# A helical minibinder against nuclear transport factor 2

A lone histidine sits in a loop of the binding site on nuclear transport factor 2 from *Carpediemonas membranifera*, a site otherwise built from phenylalanines, leucines and scattered small or charged residues. An 89-residue minibinder was varied against this surface. Every structure and outcome here was computed, and none was measured.

Target sequence: MDELNQVATAFVKYYYEKFDTNRSDLLSLYQPDAMLTFSGDRAQGPEAIMKKLNSLSFRKIAHDIAGLNIQVQPTFNNGMLVVVSGQLIADDDSDHPLMFSQVFTLNNANGQWFILNDVFNLSFV

Starting binder: SKKKRKVVERLMYILDHVEKNGGGNFHILLMLHIAFNAYKDTGDEDFLILIEKIIKLREANQRGDDEEIEKAIEELWEELDYAFKKFEQ

Structure prediction before any mutation:
């Protein structure tokens, strides 16, 4: 259904725009019991998750938002599974983009979408 | 050369960040990415030695052995310092 794809695409674009420019805005997207697995390291709850995301050593990060591959599937309880793959550039090193995949499970509460699970991995060439 | 030295400085920055602020598997993988691309770009075997030391750190981190992690960090710093001085010229 195109509506689900439109919601997932809008969510993903918002997520990476904020991640790259004002990461603290992502705090409110994570539910209280949300879980992050970030390259194998786990954090639970919005505060621990944001501590992990703010501890990255990038001075500058830019996700290639236009080039993302986004796949979405509905889940139980009016949720969705969002699978993202693509590239990002760390510290203006455009000759050596980092390849990544990221999986979100999202839950709808009162017409708003929140993150339950977030799994991020780097892909090596 | 200046390019090789900048790569070493970037690796030193990441390792210093990890020691001061904590880090995990992500930072180790990032260092591996940087060192591998430096070897691919330059052919300089000093980057192969750095890759080897970063792999040892990754293995120690996966086992969760604090003594092995400390030793791997010390060995990585030693090689970074050596490479930095070598590439200054």
């Amino acid at each position: 259904m195109d509506e689900l794809n439109q919601v997932a695409t809008a969510f993903v674009k918002y997520y990476y725009e904020k991640f790259d420019t004002n990461r603290s805005d992502l705090l409110s997207l994570y539910q209280p019991d949300a879980m992050l697995t970030f390259s194998g390291d786990r954090a639970q709850g919005p505060e621990a998750i944001m501590k992990k995301l703010n501890s990255l050593s990038f001075r500058k990060i830019a996700h290639d938002i236009a080039g993302l591959n986004i796949q979405v599937q509905p889940t139980f309880n009016n949720g969705m599974l969002v699978v993202v793959s693509g590239q990002l550039i760390a510290d203006d090193d455009s000759d050596h983009p980092l390849m990544f995949s990221q999986v979100f499970t999202l839950n709808n509460a009162n017409g708003q979408w929140f993150i339950l699970n977030d799994v991020f991995n780097l892909s090596f060439v | 050369s200046k390019k090789k030295r900048k790569v070493v400085e970037r690796l030193m920055y990441i390792l210093d960040h990890v020691e001061k602020n904590g880090g995990g598997n992500f930072h180790i993988l990032l260092m591996l990415h940087i060192a591998f691309n430096a070897y691919k770009d330059t052919g300089d075997e000093d980057f192969l030695i750095l890759i080897e030391k970063i792999i040892k750190l990754r293995e120690a981190n996966q086992r969760g052995d604090d003594e092995e992690i400390e030793k791997a960090i010390e060995e990585l710093w030693e090689e970074l310092d050596y490479a930095f001085k070598k590439f200054e010229q």

The binder's second helix set Phe26 among the target's Phe38, Leu56, Phe58, Phe120 and Leu122, and brought His33, Asn37 and Asp41 up to the target's His96. From the first helix, Arg10 formed salt bridges with target Asp91 and Asp93. Each new design was made from the best design so far and compared with it.

## Around the target's Lys52 and Ser57

Gly24→Lys ranked higher and was carried forward. In the binder's loop, glycine had only grazed target Asp41 and Lys52, and lysine found no lasting partner. Next door, binder Asn25 exchanged a backbone hydrogen bond to target Asp41 for side-chain bonding and packing, while binder Leu29 left target Phe124. The benefit may have been indirect, through a change in the loop's shape.

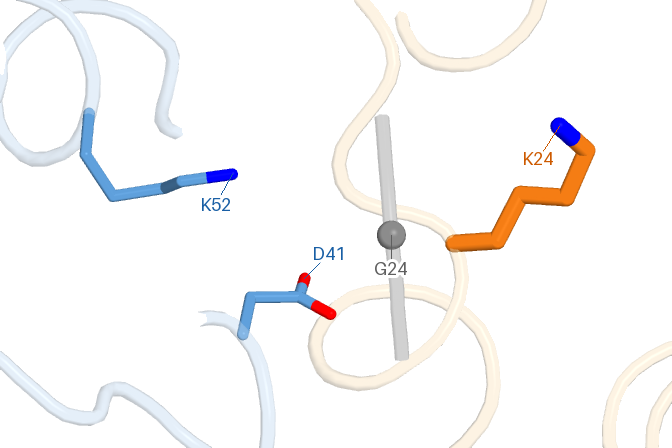
Gly24→Lys near target Asp41 and Lys52, with the old side chain gray, the new one orange and target residues blue. The close-ups each come from a single predicted structure, whose polar contacts are dashed; only those that persist from model to model count as bonds in the text.

With Ile14→Met, in the first helix, the modelled interaction got weaker. Both side chains merely brushed target Ser57, and contact with target Phe124 passed from binder Leu32 to Leu29. These small shifts offered no clear explanation.

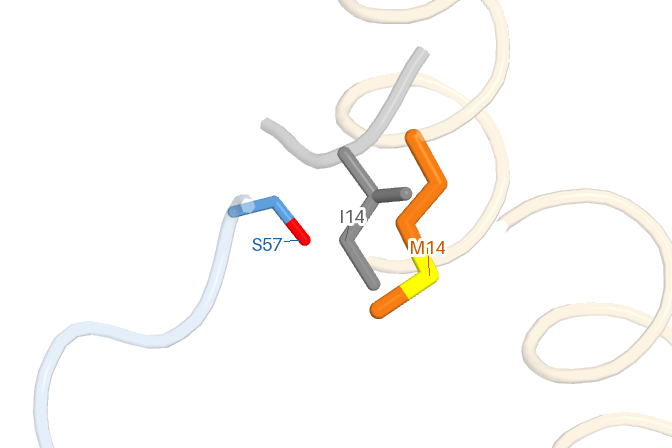
Ile14→Met beside target Ser57.

His27→Asp strengthened the modelled interaction and was kept. By this stage, histidine in the second helix lay against target Leu56 and hydrogen-bonded to the backbone and side chain of Ser57. Aspartate preserved that bonding and packed on Ser57 itself, as binder Ile14 now did too. A compact carboxylate is a good acceptor for backbone amides and hydroxyls, which may explain why it suited this loop. The gain came even though binder Lys24 approached the like-charged target Lys52 and binder Leu30 lost its hydrophobic contacts.

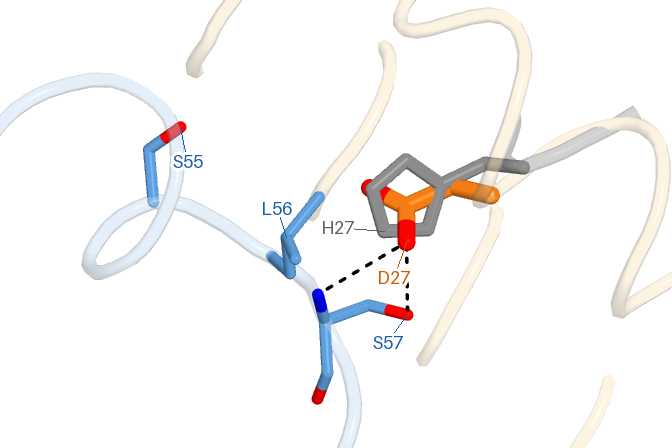
His27→Asp with target Ser55, Leu56 and Ser57.

## The hydrophobic patch and its rim

Phe26→Val ranked lower. Valine still reached target Phe38, Phe58 and Leu122, but lost Leu56 and Phe120, which the ring had touched. Binder Leu30 regained target Phe58, yet the smaller side chain probably left the patch underfilled.

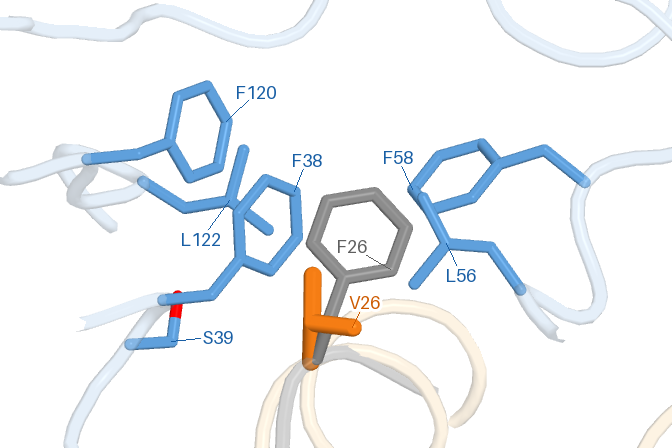
Phe26→Val among target Phe38, Leu56, Phe58, Phe120 and Leu122.

Farther along the second helix, Leu29→Val/His33→Phe weakened the modelled interaction. Leu29, by then back on target Phe124 as well as Leu122, gave way to a valine that reached only Leu122. Phenylalanine packed on target Leu98, Leu122 and Phe124, but lost histidine's packing on His96 and could not hydrogen-bond to its backbone. Either substitution could have been responsible.

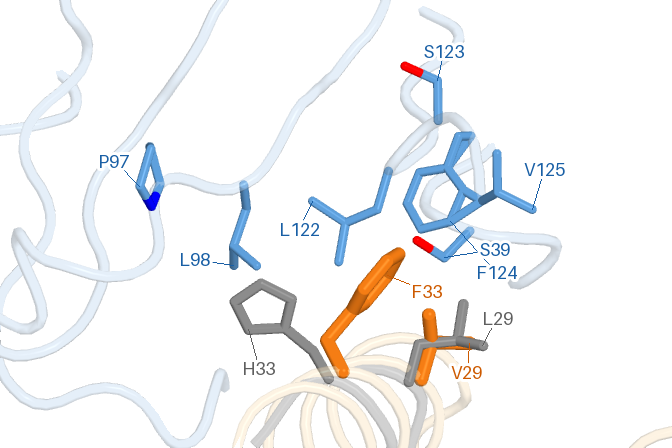
Leu29→Val/His33→Phe near target Leu98, Leu122 and Phe124.

## The loop from Asp91 to His96

The design carrying Arg10→His ranked lower. Arginine had paired with target Asp91 and Asp93 and hydrogen-bonded to the backbone of Ala90. Histidine bonded to and packed on Asp91 alone. Being shorter and usually uncharged, it was presumably a poorer match for this acidic loop.

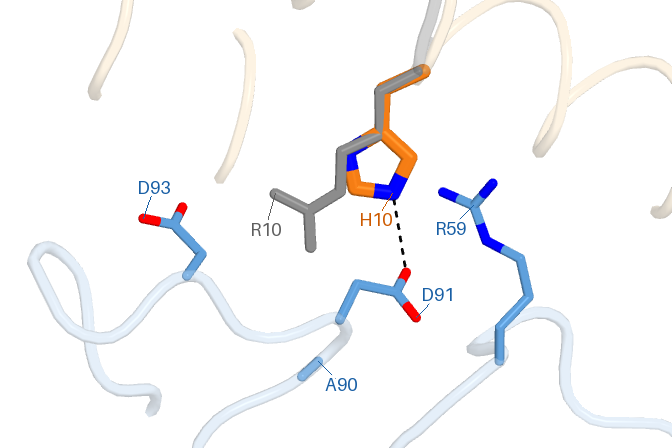
Arg10→His with target Arg59, Ala90, Asp91 and Asp93.

Asn37→Val made the modelled interaction much weaker. Both residues packed on target His96, and only the distant contact between binder Lys24 and target Lys52 disappeared, so the contacts did not account for so large a drop. Valine's branching is unfavorable in helices and it lacks a polar amide, but either explanation was conjecture.

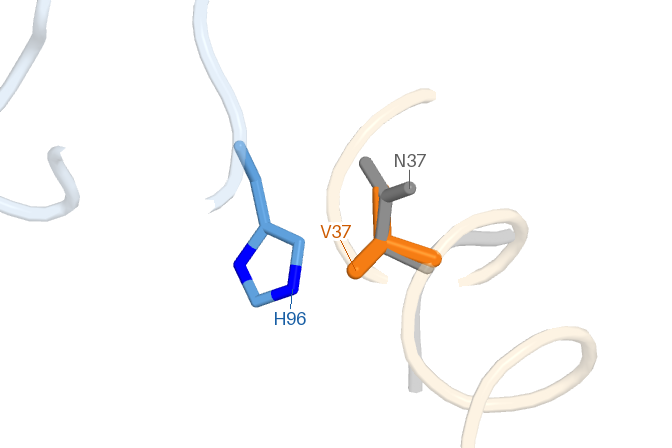
Asn37→Val against target His96.

## The Ser57 loop and neighboring phenylalanines

Ile14→Phe/Leu30→Ala, a substitution in each helix, ranked lower. Phenylalanine extended isoleucine's packing on target Ser57 to Phe58. Alanine also touched Phe58, whereas leucine had only skimmed Ser57, Ala90 and Leu98. Binder Tyr13 and His17 gained contacts with Ser57, while Arg10 lost its bond to target Ala90. Added contacts thus did not ensure a better design, and the two substitutions could not be judged separately.

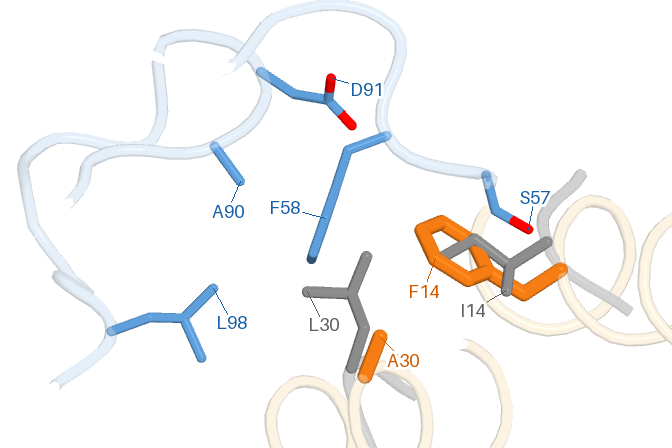
Ile14→Phe/Leu30→Ala near target Ser57, Phe58, Ala90 and Leu98.

A far lower rank followed Asp27→Gln. The longer, neutral side chain gave up aspartate's hydrogen bonding to target Ser57 and lay only loosely along the loop. New packing by binder His17 on target Ser55 and Leu30 on Phe58 evidently did not compensate.

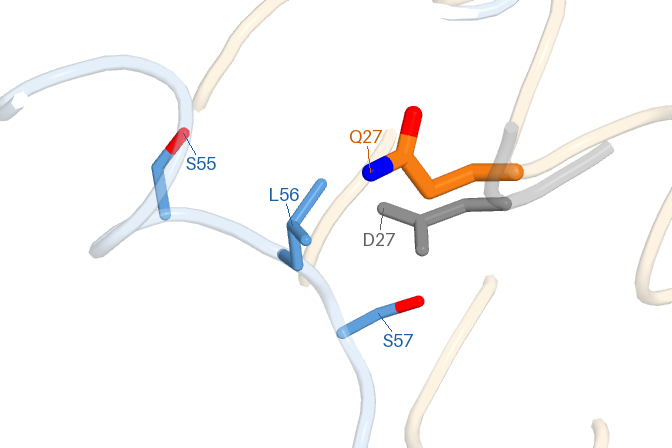
Asp27→Gln with target Ser55, Leu56 and Ser57.

Phe26→Tyr sharply weakened the modelled interaction. The ring touched the same target residues as before, but binder Asp27 stopped packing on target Ser57 and Leu29 left Phe124. The added hydroxyl found no hydrogen-bond partner on the target, and burying it may have cost solvation and nudged the helix. Together with valine, this suggested a need for a side chain both large and nonpolar.

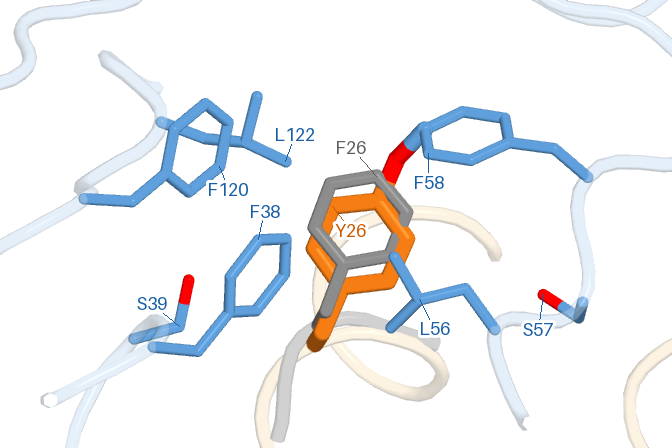
Phe26→Tyr among target Phe38, Leu56, Phe58, Phe120 and Leu122.

## Polar contacts around the site

Arg10→Glu/Asn37→Thr ranked far lower. Glutamate formed a salt bridge with target Arg59, but lost arginine's links to Ala90, Asp91 and Asp93 and put negative charge beside Asp91. Threonine packed on target His96 as asparagine had. Charge reversal was a plausible cause, but threonine branches like the valine tried earlier and may have contributed.

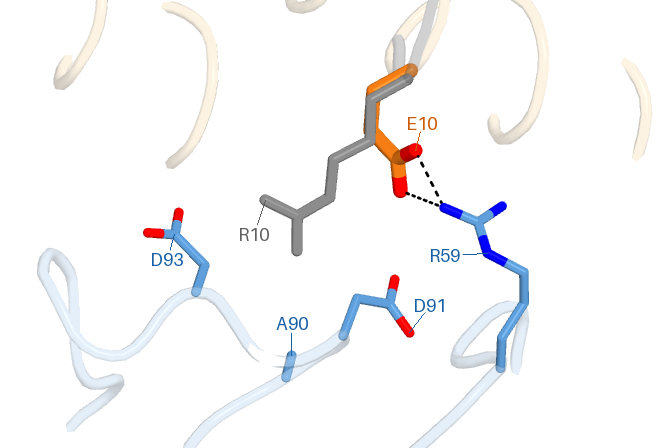
Arg10→Glu with target Arg59, Ala90, Asp91 and Asp93.

With Asp27→Glu, the modelled interaction got weaker. Glutamate kept the packing on target Ser57 and the bond to its backbone, but lost the bond to its hydroxyl. Since glutamate fell less than glutamine had, the charge appeared useful, and aspartate's shorter reach seemed to place it best.

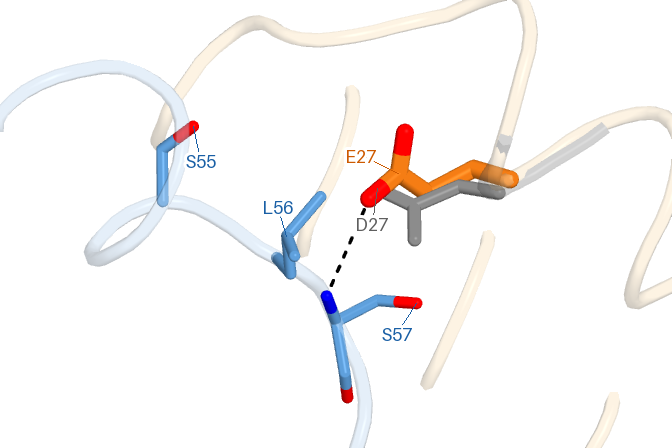
Asp27→Glu with target Ser55, Leu56 and Ser57.

Lys24→Asn/Leu30→Tyr ranked higher and became the best design so far. Asparagine touched the target only lightly and removed the like-charge pairing with Lys52. Where leucine had made little contact, tyrosine packed on target Ala90 and Leu98 and hydrogen-bonded to Asp91, so this hydroxyl had a partner. Binder Arg10 gave up Ala90 and Asp91 but kept its salt bridge with Asp93, on which it now also packed. Relieved repulsion and a better-filled rim were both reasonable explanations, and neither was tested alone.

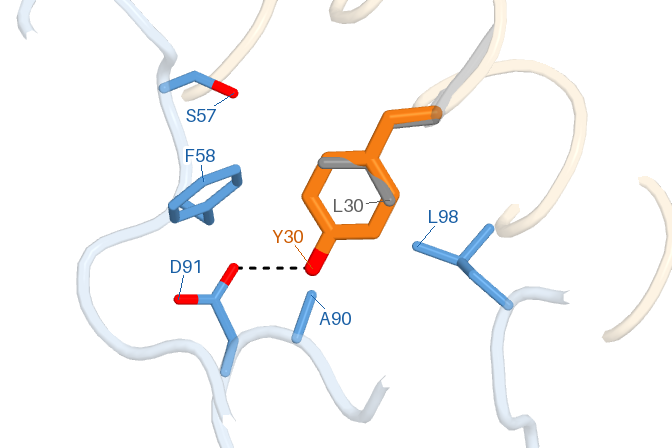
Leu30→Tyr near target Phe58, Ala90, Asp91 and Leu98.

Asn25→Asp, at the start of the second helix, left the modelled interaction much weaker. Asparagine had hydrogen-bonded to the backbone of target Ser39 and to target Asp41, packing against both. Aspartate retained only the packing on Ser39. Although nearly the same shape, its side chain cannot donate hydrogen bonds and was probably repelled by the target's carboxylate.

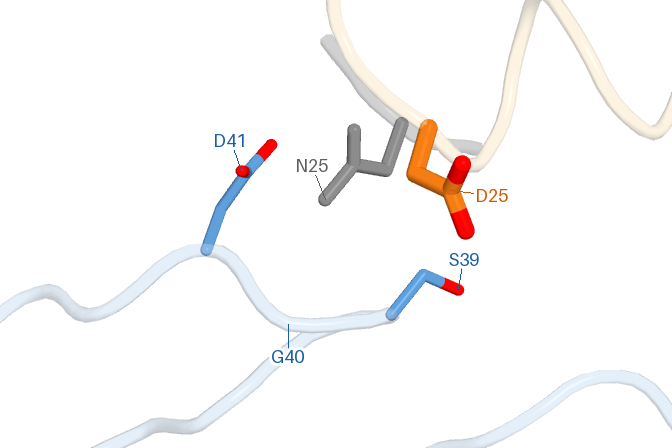
Asn25→Asp with target Ser39, Gly40 and Asp41.

Asp27→Thr/Asn37→Asp ranked far lower. The original residues had engaged target Ser57 and His96, respectively, but the new design could not be placed reliably on the target. With no trustworthy contacts to inspect, the drop could not be assigned to either substitution.

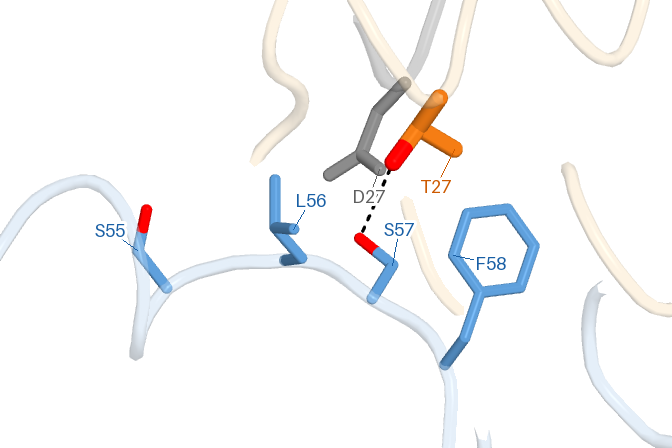
Asp27→Thr with target Ser55, Leu56, Ser57 and Phe58.

## The edges of the interface

Tyr13→Arg left the rank about the same and was not adopted. From the first helix, arginine packed on target Arg59 as tyrosine had, despite their like charges. Arginines can stack, and water at the edge of an interface may soften their repulsion.

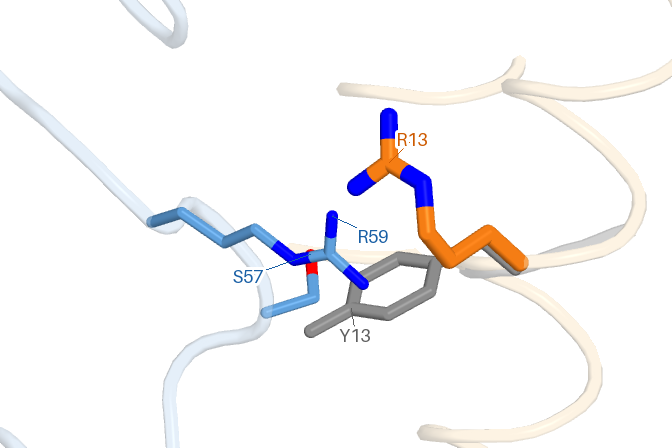
Tyr13→Arg near target Ser57 and Arg59.

After Ala38→Gly, the modelled interaction was essentially unchanged, and alanine was retained. Neither residue made a lasting contact with the target from this position in the second helix, consistent with the small effect.

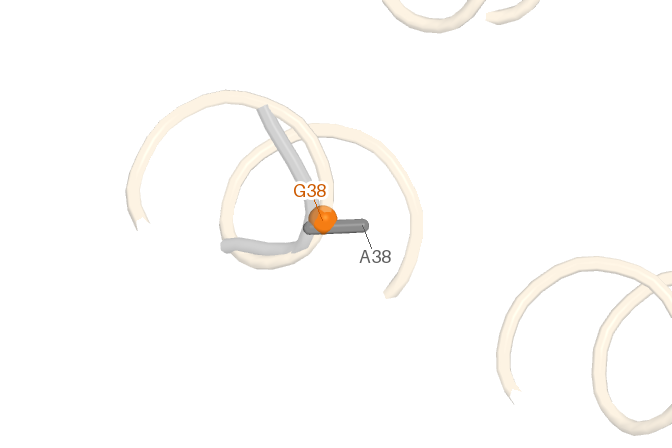
Ala38→Gly, with no target residue close enough to be drawn.

## The resulting complex

The best design overall was the one produced by Lys24→Asn/Leu30→Tyr. Relative to the starting binder it carried Gly24→Asn/His27→Asp/Leu30→Tyr. It ranked far higher than the start, and its interface was predicted with confidence.

Final binder: SKKKRKVVERLMYILDHVEKNGGNNFDILYMLHIAFNAYKDTGDEDFLILIEKIIKLREANQRGDDEEIEKAIEELWEELDYAFKKFEQ

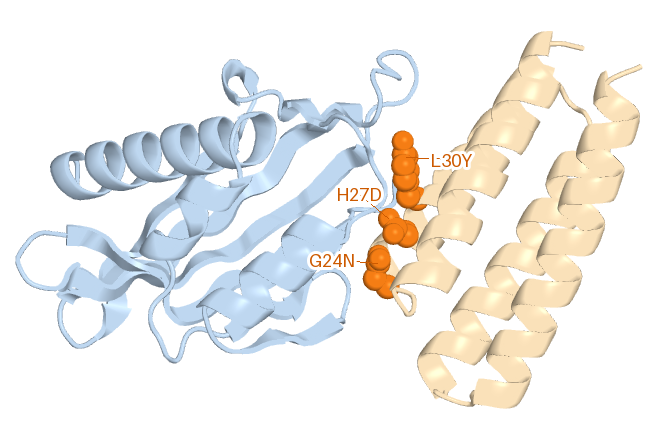
The whole final complex, with the target pale blue, the binder pale orange and side chains that differ from the start as orange spheres.

## What the target asks of a binder

The predictions favored a nonpolar center surrounded by closely matched polar groups. At binder position 26 they favored phenylalanine, filling the patch around target Phe38, Phe58 and Phe120. Position 27 did best with a short carboxylate bonded to target Ser57, and position 25 with a neutral amide able to donate to target Ser39 and Asp41. At position 10, long, positive arginine suited the target's acidic loop.

Tyrosine at binder position 30, reaching target Leu98 and Asp91, was favored together with asparagine at 24. Asn37 was worth preserving beside target His96, as was the pair Leu29 and His33, although those two were only changed together. Positions 13 and 38 tolerated the substitutions tried.

The predictions argued against shrinking Phe26 or adding a hydroxyl to it, lengthening Asp27, placing an acid at 25, removing the positive charge at 10, and putting methionine at 14 or valine at 37.